# Changing a nanobody's interface with a BrnT toxin

The starting design is a 122-residue nanobody directed at a BrnT family toxin from Pseudomonadota. Every complex described here is a computed model, and every outcome a prediction rather than a measurement.

Target sequence: MAERGLDFSRTGELFAGRHFTAQDDRQEYAEDRFITVGVLDARLVVVVWTPRGEVRRIISMRKANDREKSFYAQYLD

Starting binder: QVQLQESGGGLVQAGGSLRLSCAASGNIRNIIAMGWYRQAPGKERELVAGISDRGRIIYADSVKGRFTISRDNAKNTVYLQMNSLKPEDTAVYYCAVLKLGDTSDDVFAEYWGQGTQVTVSS

Structure prediction before any mutation:
């Protein structure tokens, strides 16, 4: 459920704020797969998820590393 | 898995202009930013200009007002119009692409062109 001190139940806060999402199409998945970069508790996080009807099933969630934070600040924030 | 084709470099007199182009091909899905870096001999590579997929544009302070970045989304091509060139702009200019991807350790992948020489004579 929680990963690296992150609470999966709070992903709604991440999607309600500023975020950036792309579909992961690097291979043929059985179901559509998406990557979202956004902020939770003032930390940049990376979430992998799949749609299940009107909700998102969270596959994984982690804090962004230093390189990812730098790219986000430079290009996306 | 992304190929970058750069063009437009060359020799130009100070005060002149050049236009660089970079076309991206291959697996171009989830490109989130494109841009230009440069590296002069004996110096570190530095960002010159970048443009995100949402239209955010950034410039190095040293080129603001002289260089203009633009993007043709239909062609996945980024351009750098370089005006009022100075000898200190002499460098190899690299096209760069930042792609969003799924990795356990790093969600961003960088791809680089081969570089094109820009030489500004006085």
């Amino acid at each position: 459920m929680a990963e690296r001190g992150l609470d999966f139940s709070r992903t709604g806060e991440l999607f309600a704020g500023r975020h950036f999402t792309a579909q992961d199409d690097r291979q043929e998945y059985a179901e559509d797969r998406f990557i979202t970069v956004g902020v939770l508790d003032a930390r940049l996080v990376v979430v992998v998820w799949t749609p299940r009807g009107e909700v998102r099933r969270i596959i994984s969630m982690r804090k962004a590393n230093d390189r990812e934070k730098s790219f986000y600040a430079q290009y996306l924030d | 898995q992304v190929q970058l084709q750069e063009s437009g470099g060359g020799l130009v007199q100070a005060g002149g202009s050049l236009r660089l182009s970079c076309a991206a091909s291959g697996n171009i899905r989830n490109i989130i930013a494109m841009g230009w870096y440069r590296q002069a001999p004996g110096k570190e590579r530095e960002l010159v200009a970048g443009i995100s997929d949402r239209g955010r544009i950034i410039y190095a302070d040293s080129v603001k007002g002289r260089f203009t970045i633009s993007r043709d989304n239909a062609k996945n091509t980024v351009y750098l119009q370089m005006n009022s060139l100075k000898p200190e702009d002499t460098a190899v200019y690299y096209c760069a692409v930042l792609k969003l991807g799924d990795t356990s350790d790093d969600v961003f992948a960088e791809y680089w062109g081969q570089g094109t020489q820009v030489t500004v004579s006085s």

Residues are numbered sequentially along each chain, without an antibody numbering scheme.

All three binding loops reach the toxin. CDR1 lies against target Phe20, Ala22 and Asp25, while CDR2 and nearby framework residues meet the target helix around Tyr75. CDR3 covers a hydrophobic surface including target Ile35, Val46 and Phe71, and forms salt bridges with target Arg67. Each candidate is made from the running best and compared with it.

## Arg54 to Glu

Glutamate in place of Arg54 leaves the ranking about level and is not kept. The arginine rests against target Phe20, which the glutamate only grazes, suggesting that this packing contributes little.

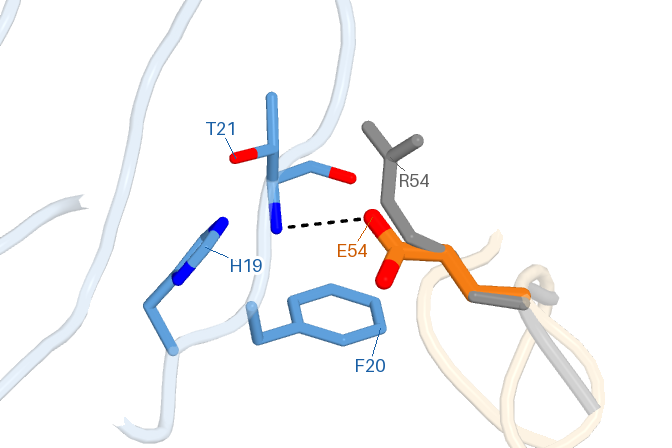
Glutamate (orange) in place of Arg54 (gray, old binder overlaid on the new pose), with target His19, Phe20 and Thr21 in blue. The close-ups each come from a single predicted structure, whose polar contacts are dashed; the discussion ignores those that don't recur across predictions.

## Asp102 to Gly

Glycine in place of Asp102 ranks higher and becomes the running best. A backbone hydrogen bond to target Arg26 fades to a light touch, while binder Leu100 gains contact with target Thr21. Glycine's flexibility may help CDR3 settle.

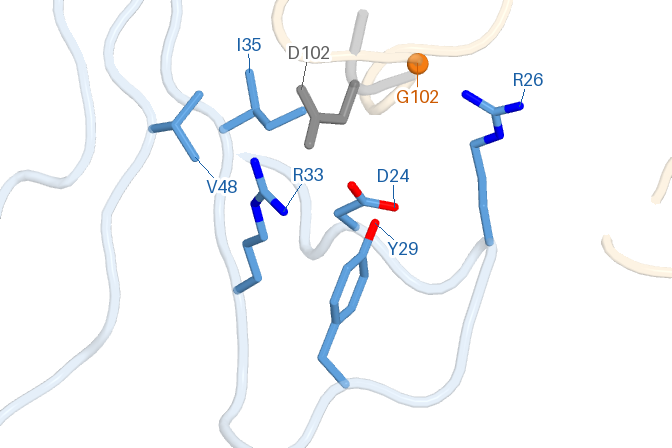
Glycine in place of Asp102, with target Asp24, Arg26 and Ile35.

## Ser52 to Ile

Isoleucine in place of Ser52 ranks lower. In CDR2, serine sits against target Tyr75, yet the larger isoleucine hardly reaches it, and binder Ala33 loses that ring too. The branched side chain may disturb the local fit.

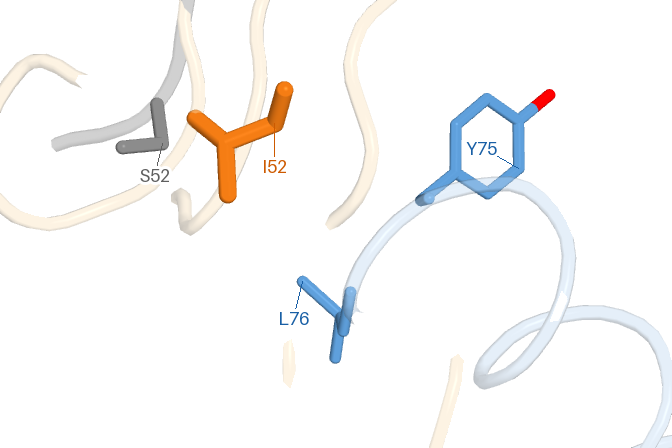
Isoleucine in place of Ser52, old binder overlaid on the new pose, with target Tyr75 and Leu76.

## Arg54 to Asp, Glu110 to Gln

With aspartate in place of Arg54 and glutamine in place of Glu110, predicted affinity rises, and both are carried forward. Asp54 forms a salt bridge with target Arg18, which also gains a hydrogen bond from binder Ser52. In CDR3, Gln110 trades a salt bridge with target Arg67 for a hydrogen bond to target Tyr75. Either change could account for the gain.

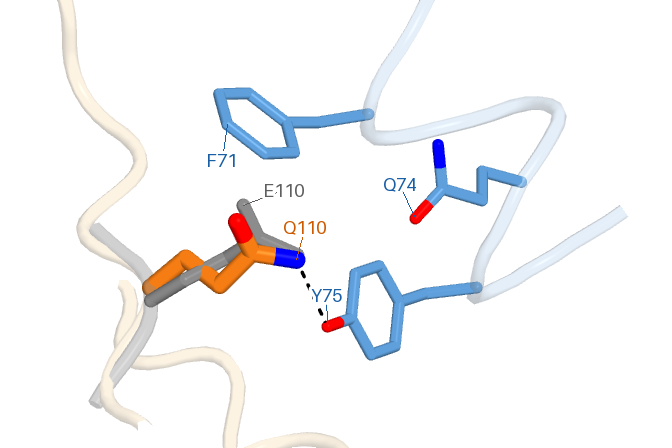
Glutamine in place of Glu110, old binder overlaid on the new pose, with target Phe71, Gln74 and Tyr75.

## Asn30 to Leu, Ser52 to Ile

Leucine in place of Asn30, with isoleucine in place of Ser52, ranks far worse. Asn30's hydrogen bond to the backbone of target Gln23 disappears, as does Ser52's to target Arg18. Hydrocarbon side chains cannot supply these bonds, and Ile52's new packing on target Tyr75 and Leu76 apparently does not compensate.

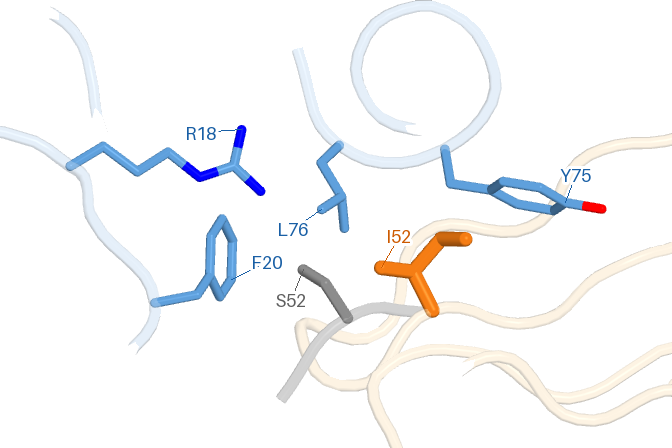
Isoleucine in place of Ser52, with target Arg18, Phe20, Tyr75 and Leu76.

## Ser52 to Ile, Asp53 to Ser

Pairing isoleucine in place of Ser52 with serine in place of Asp53 is predicted to impair binding. Ile52 gains hydrophobic contacts but gives up the bond to target Arg18, and Ser53 keeps little of the aspartate's contact with target Phe20. Both losses may matter.

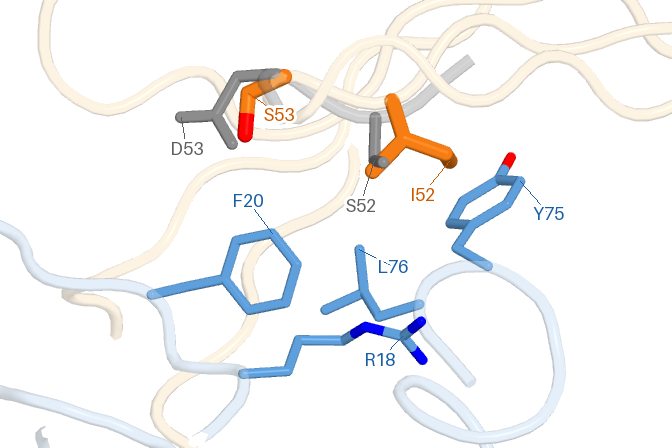
Isoleucine and serine in place of Ser52 and Asp53, with target Arg18 and Phe20.

## Gly102 to Arg, Phe108 to Asn

With arginine in place of Gly102 and asparagine in place of Phe108, predicted affinity falls sharply, and the pose shifts. Arg102 brings positive charge close to target Arg26. Asn108 hydrogen-bonds to target Tyr72 but loses the ring's packing against target Val37, Glu68 and Leu76. Repulsion and poorer hydrophobic coverage are both plausible causes.

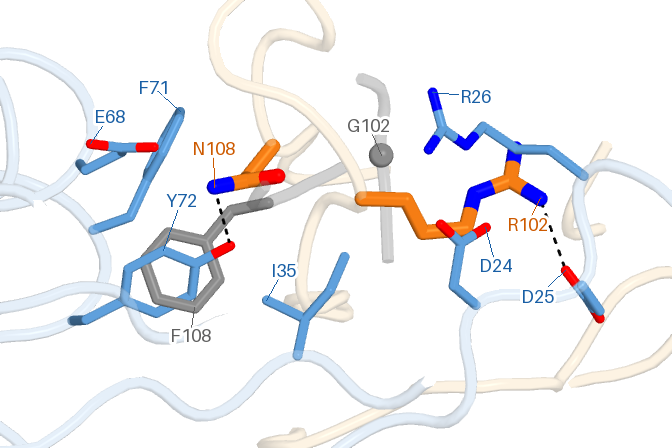
Arginine and asparagine in place of Gly102 and Phe108, with target Arg26, Phe71 and Tyr72.

## Ile32 to Phe, Asp53 to Ile

Phenylalanine in place of Ile32, alongside isoleucine in place of Asp53, ranks lower. Both positions retain contact with target Phe20, and Phe32 adds target Ala22. The extra bulk may displace neighbors: binder Leu100 leaves target Phe20 and Thr21, and binder Ser52 loses its hydrogen bond.

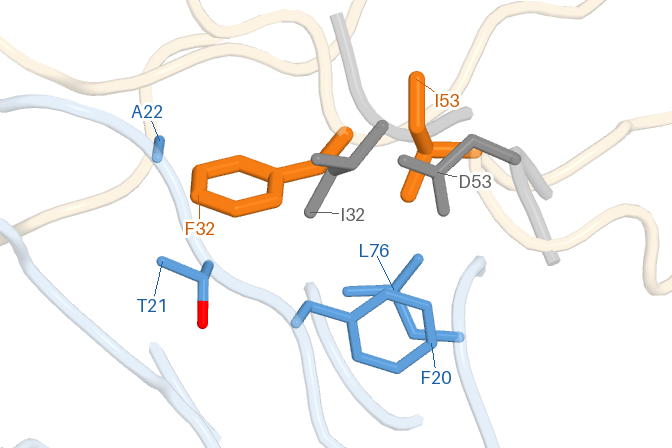
Phenylalanine and isoleucine in place of Ile32 and Asp53, with target Phe20, Ala22 and Leu76.

## Ile57 to Pro, Thr103 to Arg

Proline in place of Ile57, with arginine in place of Thr103, is computed to be favorable, and both join the running best. Before and after, position 57 has no stable target contact and position 103 only brushes target Arg26. Binder Ile58 gains packing against target Tyr75 and Leu76, so the benefit may be indirect, though neither change is tested alone.

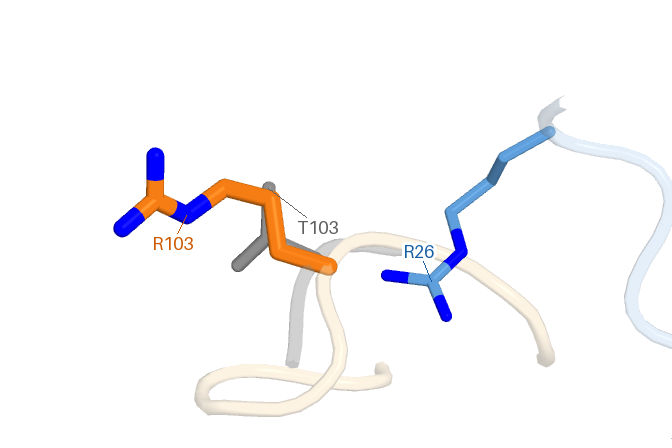
Arginine in place of Thr103, with target Arg26.

## Leu98 to Tyr, Arg103 to Ile

The candidate with tyrosine in place of Leu98 and isoleucine in place of Arg103 ranks far lower. Direct contacts explain little: position 98 still meets target Phe71 and Tyr75, and position 103 still skims target Arg26. Elsewhere, binder Tyr37 switches its hydrogen bond from target Gln74 to Tyr75.

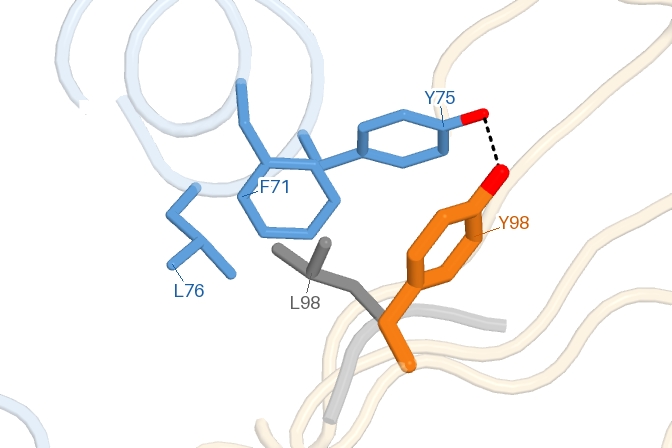
Tyrosine in place of Leu98, with target Phe71, Tyr75 and Leu76.

## Ser52 to His

Histidine in place of Ser52 is predicted to impair binding severely. The ring lies against target Phe20 and Leu76, but target Arg18 loses both the serine's hydrogen bond and its salt bridge with binder Asp54. As with isoleucine, the site seems to suit something smaller.

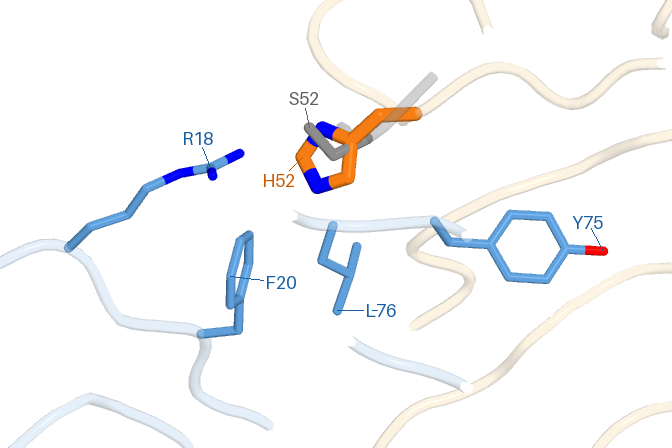
Histidine in place of Ser52, with target Arg18, Phe20 and Leu76.

## Asn30 to His, Asp54 to Met

Histidine in place of Asn30, with methionine in place of Asp54, ranks much worse. His30 preserves the contacts with target Ala22 and Gln23, whereas neutral Met54 cannot form the salt bridge to target Arg18. That loss is a likely contributor, although the histidine may carry its own cost.

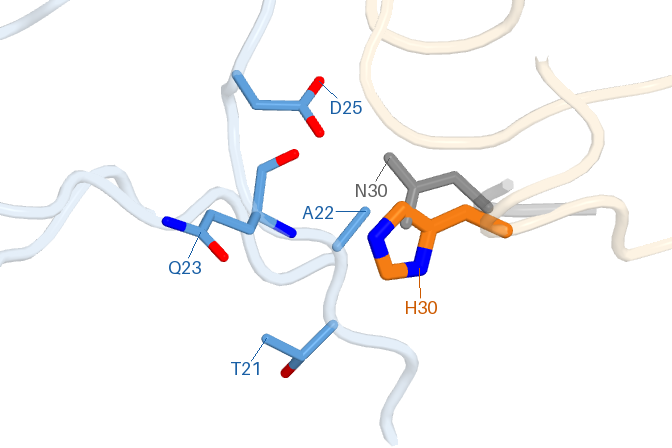
Histidine in place of Asn30, with target Ala22 and Gln23.

## Leu100 to Phe, Val107 to Tyr

Phenylalanine in place of Leu100 plus tyrosine in place of Val107 is computed to be strongly unfavorable. In the running best, Leu100 covers target Phe20, Thr21, Ala22 and Val37, while Val107 fits against target Ile35 and Val46. Aromatic rings may be too large here, but the candidate yields no reliable pose to check.

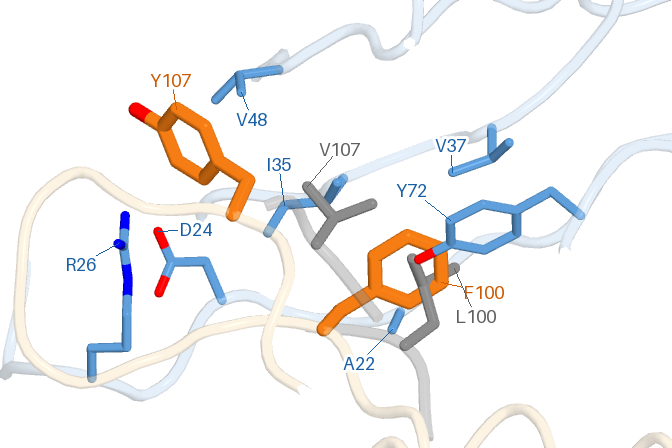
Phenylalanine and tyrosine in place of Leu100 and Val107, with target Ala22, Ile35 and Val37.

## Asn30 to Lys

Lysine in place of Asn30 ranks far lower. Its long, charged chain may be a poor substitute for the compact amide that bonds to the backbone of target Gln23. The modeled complex is too uncertain to show what lysine does instead.

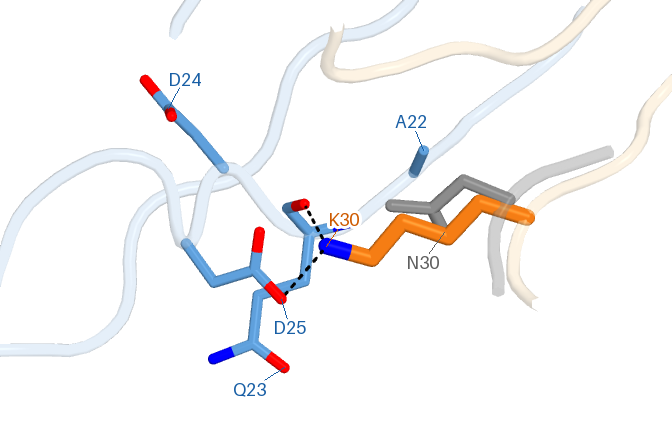
Lysine in place of Asn30, with target Ala22, Gln23 and Asp25.

## Ala33 to Phe, Val107 to Thr

With phenylalanine in place of Ala33 and threonine in place of Val107, predicted affinity falls steeply. Phe33 keeps contact with target Tyr75 and adds target Leu76. Thr107 retains the backbone bond to target Glu68 but loses target Ile35 and Val46. Its hydroxyl may suit that hydrophobic patch poorly, though crowding by Phe33 is also possible.

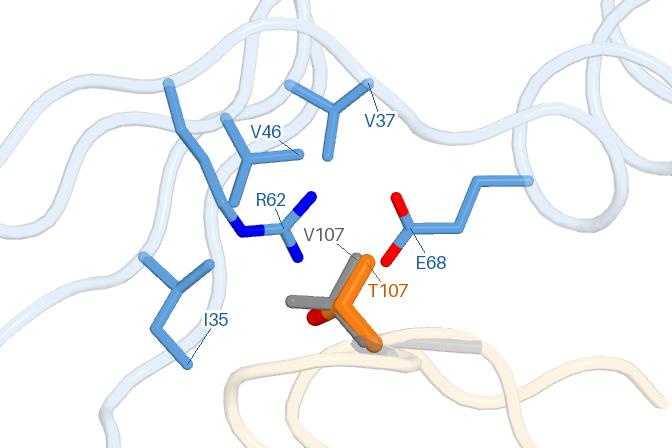
Threonine in place of Val107, with target Ile35, Val46 and Glu68.

## Leu98 to Tyr

On its own, tyrosine in place of Leu98 ranks far worse, so this change needs no partner to incur a large penalty. It still contacts target Phe71 and Tyr75, but binder Ile58 loses target Leu76 and binder Val107 loses target Ile35. The larger ring may unsettle packing across the interface.

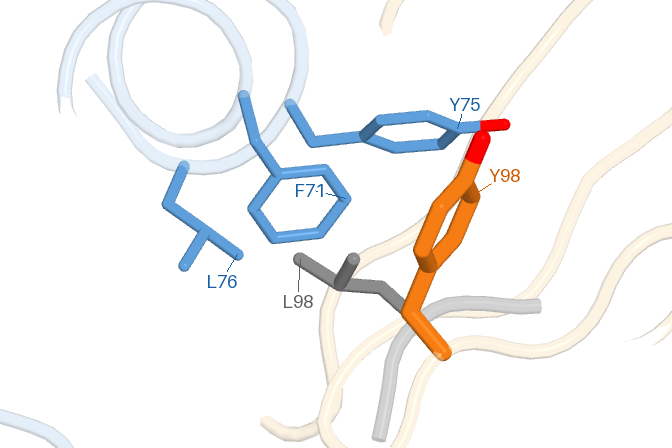
Tyrosine in place of Leu98, with target Phe71, Tyr75 and Leu76.

## Arg56 to Gly, Asp105 to Ile

Glycine in place of Arg56, together with isoleucine in place of Asp105, ranks much lower. Ile105 preserves the backbone bond to target Asn65. Gly56 loses the packing against target Arg18, and binder Ser52 lets go of target Arg18 and Phe20. Despite the like charges, Arg56 may help organize this corner.

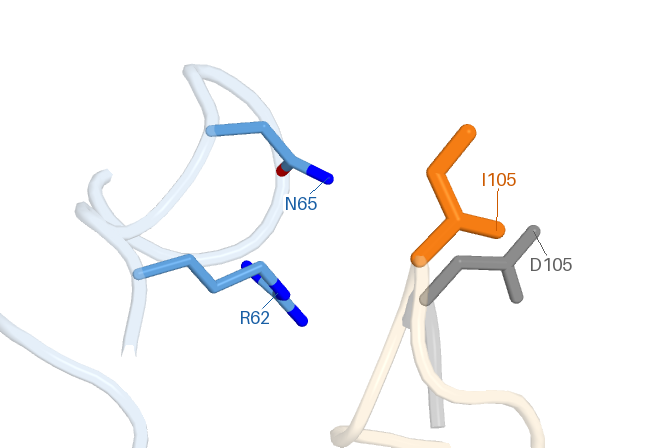
Isoleucine in place of Asp105, with target Arg62 and Asn65.

## The final design

The overall best carries aspartate in place of Arg54, proline in place of Ile57, glycine in place of Asp102, arginine in place of Thr103 and glutamine in place of Glu110. It ranks far higher than the start, and its confidently modeled interface includes a backbone hydrogen bond from Gly102 to target Arg26.

Final binder: QVQLQESGGGLVQAGGSLRLSCAASGNIRNIIAMGWYRQAPGKERELVAGISDDGRPIYADSVKGRFTISRDNAKNTVYLQMNSLKPEDTAVYYCAVLKLGGRSDDVFAQYWGQGTQVTVSS

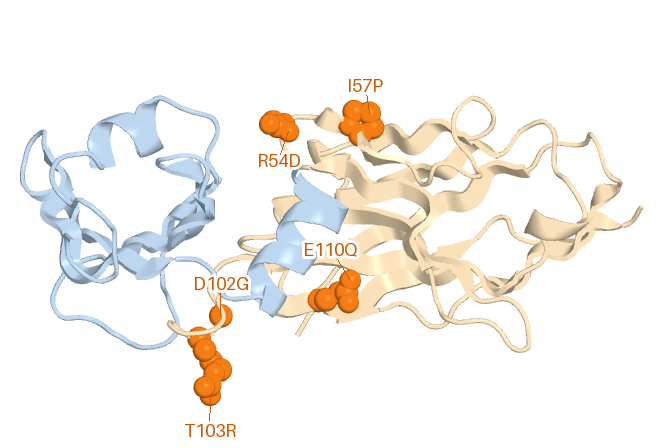
The final complex, with the target pale blue, the binder pale orange and changed side chains as orange spheres.

## What this target wants

The predictions favor a closely fitted hydrophobic center: binder Leu98 and Phe108 against the helix around target Phe71, Leu100 against the strand around target Ala22, and Val107 against target Ile35 and Val46. Binder Ile32, Ala33 and Ile58 extend the packing around target Tyr75 and Leu76.

Around that center, they favor compact polar groups on the binder: Asn30 for the backbone of target Gln23, and small Ser52 with acidic Asp54 for target Arg18. Glycine is preferred at position 102, while Asp54, Pro57, Arg103 and Gln110 are supported only by paired changes.

The predictions argue against enlarging binder Ser52 or Leu98, or putting lysine at position 30. Paired changes also caution against aromatic rings at 100 and 107, polar groups at 107 and 108, and positive charge at 102.